Q: A proline on a short helix sits at the heart of this site, flanked by loops and a strand. The target is an endonuclease/exonuclease/phosphatase domain-containing protein from the spider Araneus ventricosus, and the design is an 85-residue minibinder.

Target sequence: MMDCLIAWNCRGFRSKICHIKDLIYEVHVVCIALQETYLKPADISKIKRYSLVRKDNENESGRASGGVALLVSHDTPSSIITLHTNLQAVAVRVMLSNLVTVCTLYLPPSTNVNDRDLDRLVDELPTPFIIIEDFNGHNPLWGSKNTNPRGRQIEEFINTHSLCLLNNGKDTYFHQRSRTFHSLDLALCTPSLAPYFNFRVGVDLRDSDHFPIFLDRVNVVSTSITLLVS

Starting binder: MSEEEYRNPVPVNLSGMSLEEQVEYLKEAKEYYEKLEKKLYEKHKGKKIPGIRVKIYIDGQTADVPLRGLQEVIDALEQRIKELQ

Structure prediction before any mutation:
Amino acid sequence: MMDCLIAWNCRGFRSKICHIKDLIYEVHVVCIALQETYLKPADISKIKRYSLVRKDNENESGRASGGVALLVSHDTPSSIITLHTNLQAVAVRVMLSNLVTVCTLYLPPSTNVNDRDLDRLVDELPTPFIIIEDFNGHNPLWGSKNTNPRGRQIEEFINTHSLCLLNNGKDTYFHQRSRTFHSLDLALCTPSLAPYFNFRVGVDLRDSDHFPIFLDRVNVVSTSITLLVS
Amino acid sequence: MSEEEYRNPVPVNLSGMSLEEQVEYLKEAKEYYEKLEKKLYEKHKGKKIPGIRVKIYIDGQTADVPLRGLQEVIDALEQRIKELQ
């Protein structure tokens, strides 16, 4: 069927394991990018027929804080890309008709991010690549009403590296206290990939405050309808 | 179906079309973006200004593409056309 990449700030991998399995059942999942996994190094995480590539994070008190992972289907040939970054980021190289690098990262809203760190990350990613992640930035480019400093920083990053934005302007995050929606989760790619993926936002928070976002790899579909073109 | 329907900025879902219709749509899209690329570079005297972005509509989806990357998108459209033929 159609191959799918998913990104989800799940707000706890272990507490959301059933929702992750539901996503795997609902679509033909190649890879799920997860943010705010809250995993400690000793935590065991096993989902049959999938491998978990993870980078755990702890705060100063030693508690799990943030964290990212890529859950990769065993049905898809893949390899890990070793990153040399302080950012909460992981990457894999996957075979989707051609080799594609999939990278995810999590930029906490209160943490200053050095432009140099973002540049170094991109330099480590074999082309073509997709970055699917939670940037916590606001910018009209991806549907926000206003620009915040993080949103301006990410726009400059996108322009500097000639990245395409696949987002469709729909919100990806629900702030429960203020009952407001925001777009915080972005899908970026090298330009050669833009014609091959469709972006959509899920309709169910699945007990997180972020919706899953989906990239469906486009396949040719024939129909019995014939049209005359002059 | 007119060529303008296939180049309409409103997203068009290719999955409901025949192979011939899909190929024709992609060829029209490729031609449209080639012309747009030339116009934008002429307007900016050939400079690759990093902040110039173009919204593209392909296969029921949109993407925001930098002008500097538009040629790669055009090349990818040509590759998709070859894959369908």
């Amino acid at each position: 069927m159609m191959d799918c990449l998913i990104a989800w700030n799940c707000r706890g991998f272990r507490s959301k394991i059933c929702h992750i399995k539901d996503l795997i059942y609902e679509v033909h999942v190649v890879c799920i990018a997860l943010q705010e996994t809250y995993l400690k190094p000793a935590d065991i995480s096993k989902i049959k027929r999938y491998s978990l590539v993870r980078k755990d994070n702890e705060n100063e008190s030693g508690r799990a804080s943030g964290g990212v992972a890529l859950l990769v289907s065993h049905d898809t040939p893949s390899s890990i890309i070793t990153l040399h970054t302080n950012l909460q980021a992981v990457a894999v190289r996957v075979m989707l008709s051609n080799l594609v690098t999939v990278c995810t990262l999590y930029l906490p809203p209160s943490t200053n991010v050095n432009d140099r760190d973002l540049d170094r990350l991109v330099d480590e990613l074999p082309t073509p690549f997709i970055i699917i992640e939670d940037f916590n930035g606001h910018n009209p480019l991806w549907g926000s009403k206003n620009t915040n400093p993080r949103g301006r920083q990410i726009e400059e990053f996108i322009n500097t590296h000639s990245l395409c934005l696949l987002n469709n302007g729909k919100d990806t995050y629900f702030h429960q206290r203020s009952r407001t929606f925001h777009s915080l989760d972005l899908a970026l790619c090298t330009p050669s990939l833009a014609p091959y993926f469709n972006f959509r936002v899920g309709v169910d928070l699945r007990d997180s405050d972020h919706f899953p976002i989906f990239l469906d790899r486009v396949n040719v579909v024939s129909t019995s309808i014939t049209l005359l073109v002059s | 179906m007119s060529e303008e329907e296939y180049r309409n900025p409103v997203p068009v879902n290719l999955s409901g079309m025949s192979l011939e219709e899909q190929v024709e749509y992609l060829k029209e899209a490729k031609e449209y973006y080639e012309k747009l690329e030339k116009k934008l570079y002429e307007k900016h005297k050939g400079k690759k200004i990093p902040g110039i972005r173009v919204k593209i509509y392909i296969d029921g989806q949109t993407a925001d593409v930098p002008l500097r990357g538009l040629q790669e998108v055009i090349d990818a459209l040509e590759q998709r056309i070859k894959e369908l033929q």

How does the binder sit there?

A: Its second strand pairs with the target's backbone at Leu165, its second helix lies across the target's Pro191, Pro195 and Tyr196, and its Arg53 reaches toward the target's Asn159. Every structure and binding effect here, however plausible, is computed rather than measured.

Q: Each candidate is compared with the baseline, the best design so far. Is E21Y good or bad for predicted binding?

A: Neither. Position 21 is on the binder's first helix, and neither glutamate nor tyrosine keeps a steady hold on the target. The hydrogen bond from the binder's Arg68 to the target's Ser162 drops out at no apparent cost. The starting design remains the baseline.

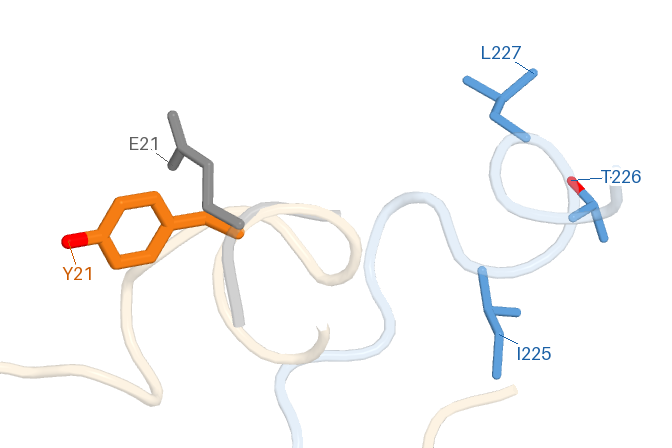
E21Y near the target's Ile225, Thr226 and Leu227, with the old side chain gray, the new one orange and target residues blue. These views use one predicted model apiece and draw its polar contacts as dashes; the discussion ignores those that don't recur across predictions.

Q: I claim the Q61L candidate is a better binder than the baseline. Agree or disagree?

A: Disagree; it is predicted to be about equal. On the binder's second strand, Gln61 rests against the target's Asn198, and leucine adds Pro195 and Val218. But the binder's Ile58 leaves Pro195, and its Arg68 loses bonds to the target's Asn159 and Ser162, so gains and losses may cancel.

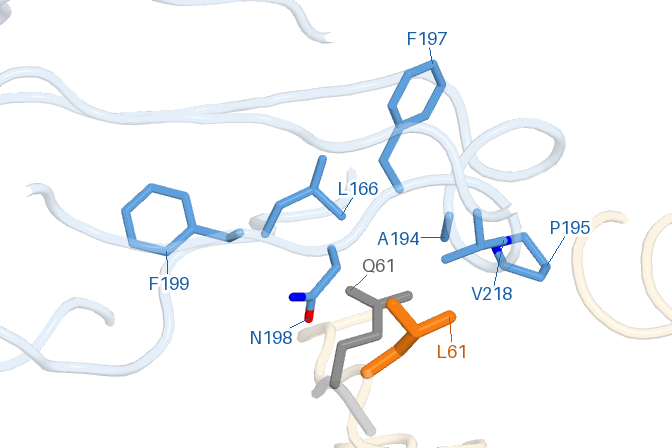
Q61L with the target's Pro195, Asn198 and Val218.

Q: Should A76R bind worse than the baseline?

A: Yes, far worse in the prediction. Ala76, on the binder's second helix, nestles against the target's Ser192 and Pro195. With arginine, no reliable bound arrangement emerges. A long, charged side chain probably cannot fit where a methyl group lets the helix lie close.

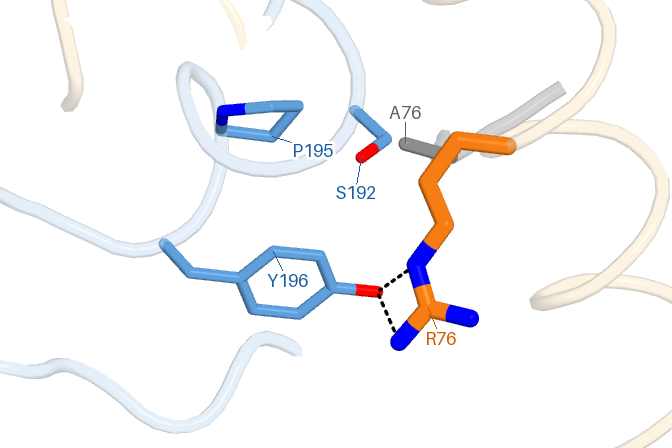
A76R with the target's Ser192, Pro195 and Tyr196.

Q: Is E28D good or bad for binding?

A: Neither, by the prediction. The edit shortens an acidic side chain on the binder's first helix, and neither version makes lasting contact with the target.

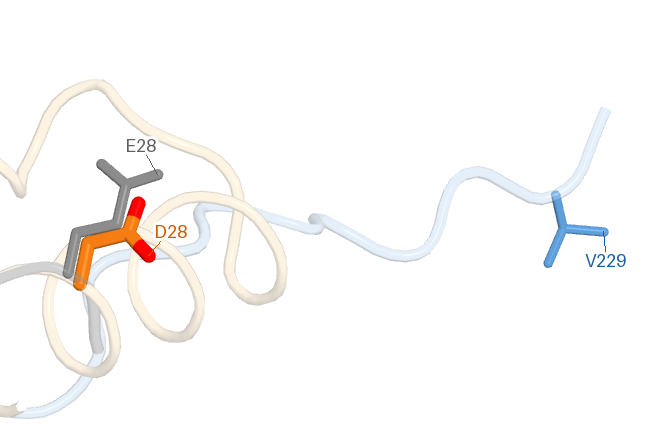
E28D near the target's Val229.

Q: Suppose I say V73Y improves on the baseline. Do you agree?

A: No, it is predicted to bind worse. Val73, on the binder's second helix, touches the target's Pro191, whereas tyrosine meets Ala194 and Pro195. The binder's Asp59 and Ala63 pick up the target's Asn198 and Leu166, respectively, while the Arg68 bond to Ser162 goes. The ring may be too bulky for a spot that suits compact valine, despite the added contacts.

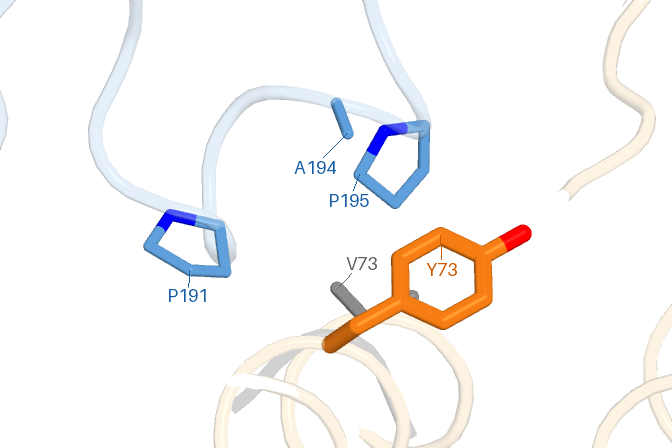
V73Y with the target's Pro191, Ala194 and Pro195.

Q: Would S18T weaken binding?

A: No, the computed result is about the same. Serine and threonine both sit in a binder loop without steadily engaging the target. The binder's Glu83 loses its hydrogen bond to the target's Tyr196, which suggests that bond is dispensable.

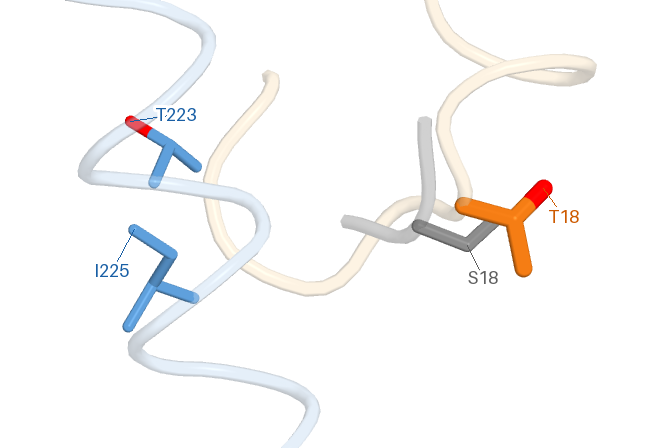
S18T near the target's Thr223 and Ile225.

Q: Good or bad for binding: P50I?

A: Good, according to the prediction. Pro50, in a binder loop, only grazes the target's Asn159. Isoleucine settles against it, and the binder shifts its position. The larger side chain may fill out this edge, or removing proline may let the loop adjust. P50I joins the baseline.

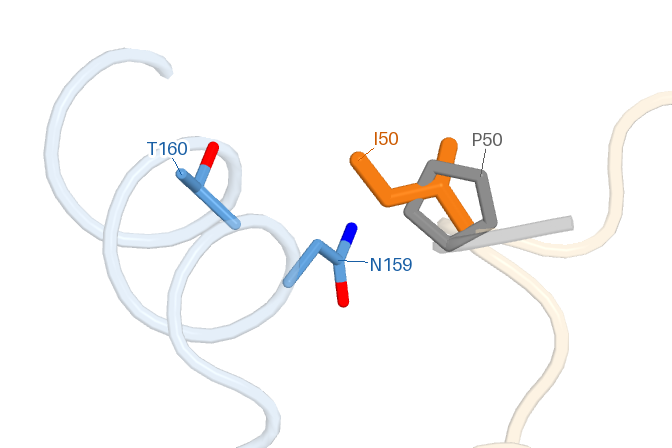
P50I with the target's Asn159 and Thr160.

Q: My claim is that Q61N beats this new baseline. Agree?

A: Disagree; predicted binding is about equal. Asparagine keeps glutamine's contact with the target's Asn198 and adds hydrogen bonds to that residue and the Phe197 backbone. Such bonds may largely replace ones made with water, leaving little net gain. Gln61 stays.

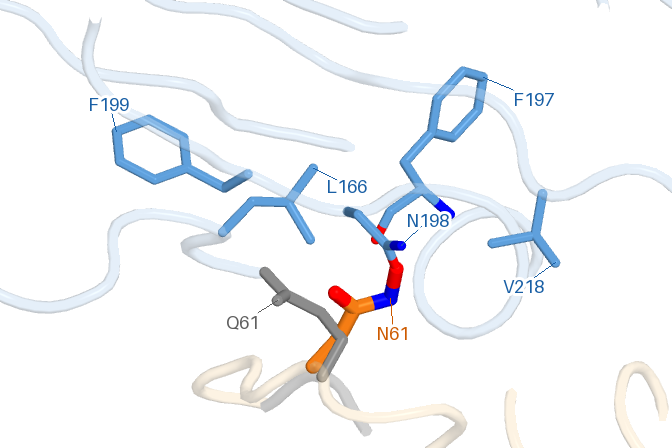
Q61N with the target's Phe197 and Asn198.

Q: Should D64N bind worse than the baseline?

A: No, it is expected to bind better. On the binder's second strand, aspartate and asparagine make the same backbone hydrogen bond with the target's Leu165, so the contacts do not explain the gain. Possibly a neutral amide is easier than a negative charge to place near the target's Leu141 and Leu165. The baseline now carries P50I and D64N.

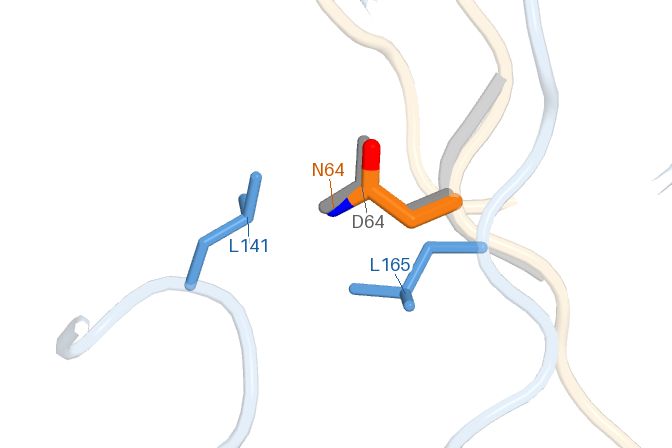
D64N with the target's Leu141 and Leu165.

Q: With Asn64 in place, is Q61N good or bad?

A: Neither, as modelled. Asparagine lies against the target's Asn198 just as glutamine does, this time without the extra hydrogen bonds. Those bonds appear neither dependable nor important, and the baseline keeps glutamine.

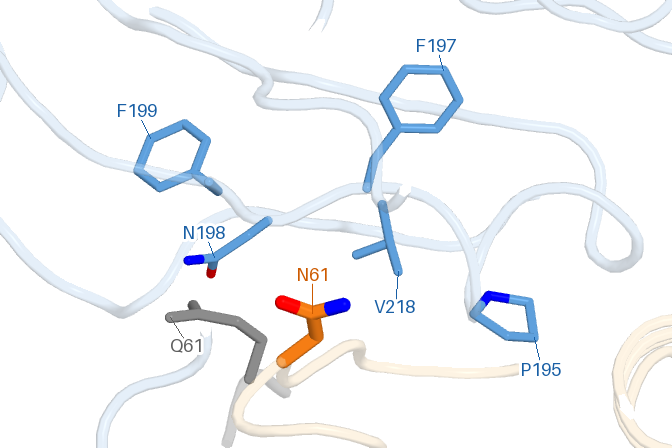
Q61N in the design carrying Asn64, with the target's Phe197 and Asn198.

Q: Claim: R80Y makes a better binder. Agree or disagree?

A: Disagree; it comes out about equal in the prediction. Arg80, on the binder's second helix, hydrogen-bonds to the target's Pro195 backbone and leans on Tyr196. Tyrosine gives up the bond, keeps Tyr196 and reaches Val220 as the binder repositions. Nonpolar contact seems able to stand in for the polar one.

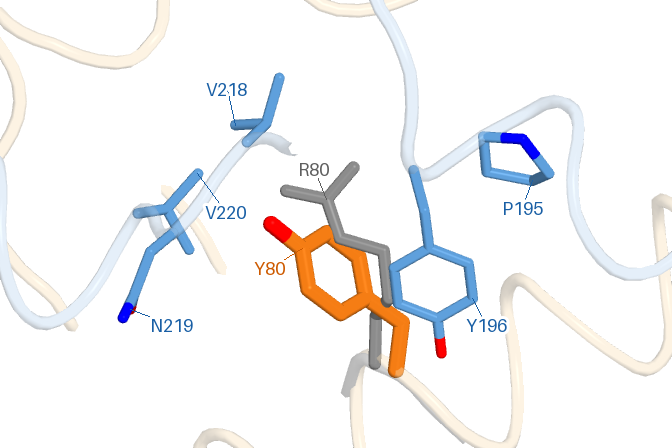
R80Y with the target's Pro195, Tyr196 and Val220.

Q: Is L77K likely to bind worse than the baseline?

A: Yes, the predicted binding is far worse. Leu77, on the binder's second helix, presses against the target's Pro195, and with lysine the complex has no dependable predicted arrangement. The likely cause is a charge forced against the nonpolar proline ring, with no partner to make up for lost water.

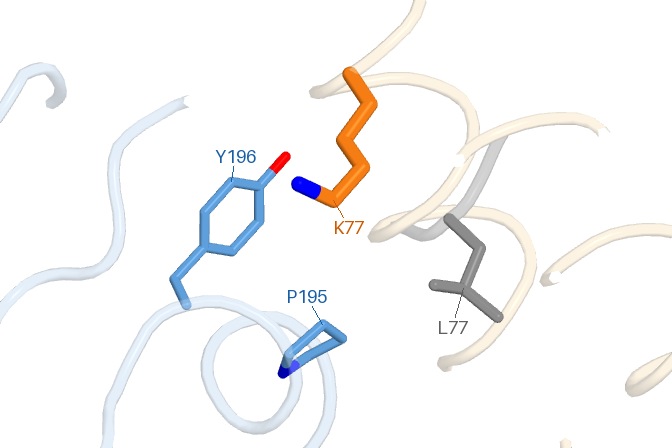
L77K laid onto the earlier design's pose, with the target's Pro195 and Tyr196.

Q: Does Q79E help or hurt?

A: Neither, in the prediction. Glutamine and glutamate at this spot on the binder's second helix only brush the target's Tyr196, so the new charge probably stays in water.

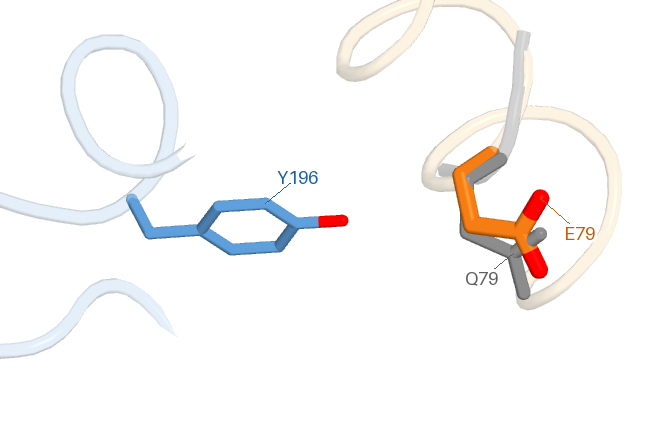
Q79E with the target's Tyr196.

Q: I propose that R80K outdoes the baseline. Do you agree?

A: No, the two are predicted to bind about equally. Lysine retains arginine's bond to the target's Pro195 backbone and its contact with Tyr196, and also touches Val220. Taken with the tyrosine candidate, this suggests that various large side chains can cover Tyr196. Arg80 stays.

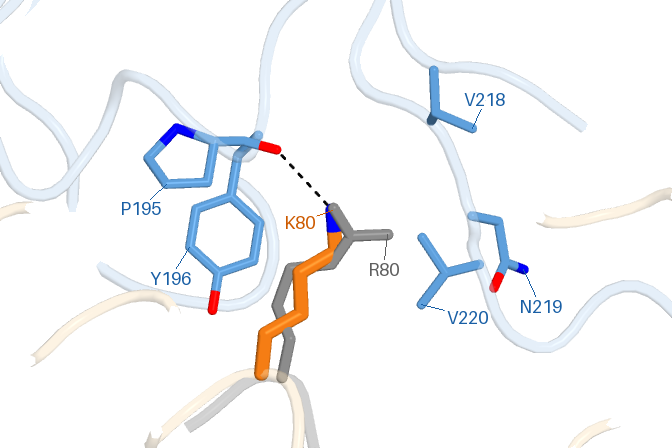
R80K with the target's Pro195, Tyr196 and Val220.

Q: Should we expect weaker binding from P66S?

A: Yes, it is modelled as worse. Pro66, on the binder's second strand, fits against the target's Ser162, Leu163 and Cys164, while serine keeps only Ser162. The binder's Arg53 also leaves the target's Ile158, though its Val65 gains Pro191. Proline's ring probably supplies both nonpolar surface and rigidity that serine lacks.

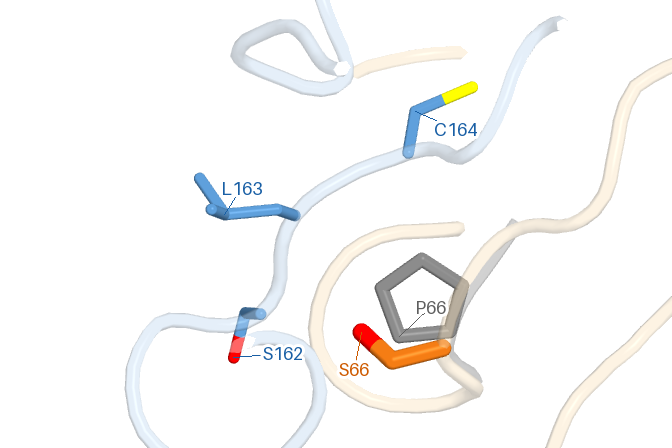
P66S with the target's Ser162, Leu163 and Cys164.

Q: Good or bad for binding: R53I?

A: Bad, with a large predicted loss. From the binder's first strand, Arg53 runs along the target's Leu141 and Ile158 and hydrogen-bonds to Asn159 and the Leu163 backbone. Isoleucine retains only Leu141. The binder shifts, and although its Asn64 gains Leu141, its Ile50, Pro66 and Arg68 lose the target's Asn159, Cys164 and Ser162, respectively. Arginine's reach and polar tip seem to anchor this whole side.

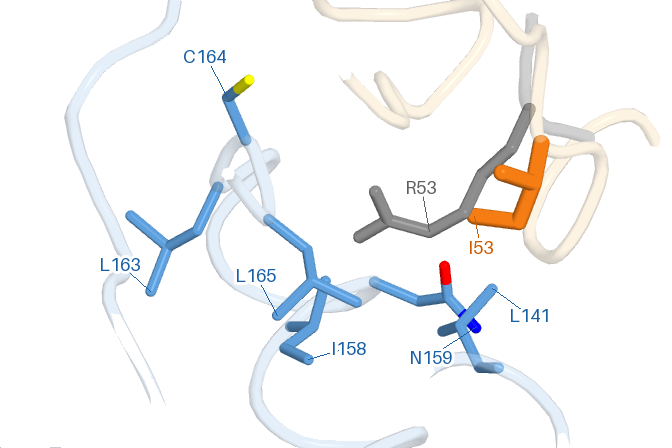
R53I with the target's Leu141, Ile158, Asn159 and Leu163.

Q: Say I claim N64G binds better than the baseline. Agree?

A: Disagree; it is predicted to bind far worse. Glycine keeps the backbone bond to the target's Leu165, but the binder's placement changes. Since aspartate, asparagine and glycine all make that bond, it cannot explain their differences. Glycine's flexibility and missing side chain may loosen the strand.

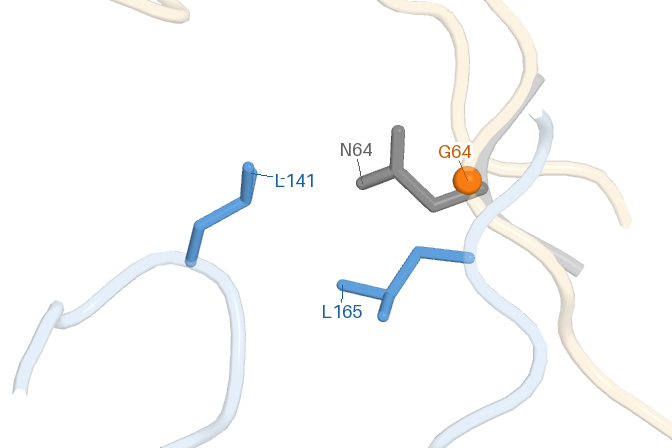
N64G with the target's Leu141 and Leu165.

Q: Would A63I bind worse than the baseline?

A: No, it should bind better, by the prediction. Ala63, on the binder's second strand, scarcely reaches the target's Leu165, Leu166 and Ala194. Isoleucine makes firm contact with Leu166 and Ala194, probably filling a nonpolar gap, and its branched shape suits a strand. The binder's Ile50 loses touch with the target's Asn159, yet the candidate still becomes the baseline.

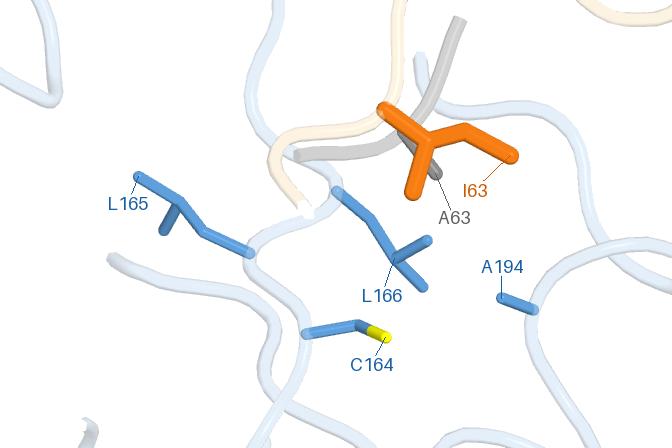
A63I with the target's Leu166 and Ala194.

Q: Which design is best overall?

A: The one combining P50I, D64N and A63I. It is predicted to bind far better than the starting design, with a confidently modelled interface.

Final binder: MSEEEYRNPVPVNLSGMSLEEQVEYLKEAKEYYEKLEKKLYEKHKGKKIIGIRVKIYIDGQTINVPLRGLQEVIDALEQRIKELQ

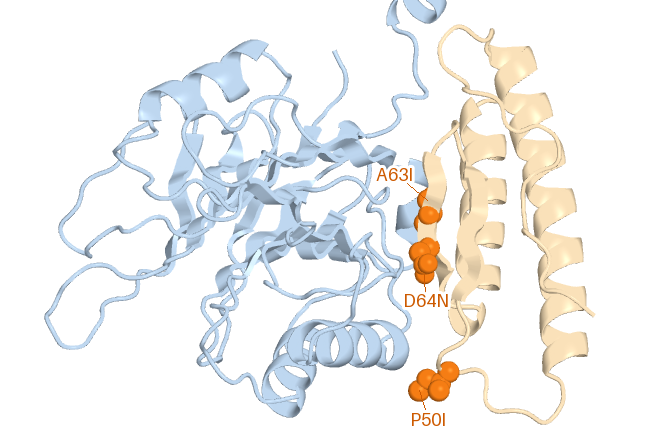
The whole final complex, with the target pale blue, the binder pale orange and side chains that differ from the start as orange spheres.

Q: What does this target want from a binder?

A: The predictions favor a strand paired with the target's Leu165. On the binder, that means a branched nonpolar Ile63 against the target's Leu166 and Ala194, a neutral Asn64, and a rigid Pro66 over the target's Ser162 to Cys164. Beside the strand, they favor a long, hydrogen-bonding Arg53 directed at the target's Asn159 and Leu163 backbone. Isoleucine is preferred to proline at binder position 50, though its contact does not persist.

Over the target's Pro191 and Pro195, they favor a close nonpolar helix face, made of the binder's compact Val73, small Ala76 and hydrophobic Leu77. Binder positions 61 and 80 tolerate different chemistries, and the edits at 18, 21, 28 and 79 make little difference. The things to avoid are long, charged side chains at 76 or 77, a bulky ring at 73, glycine at 64, a small polar residue at 66, and a shorter nonpolar replacement for Arg53.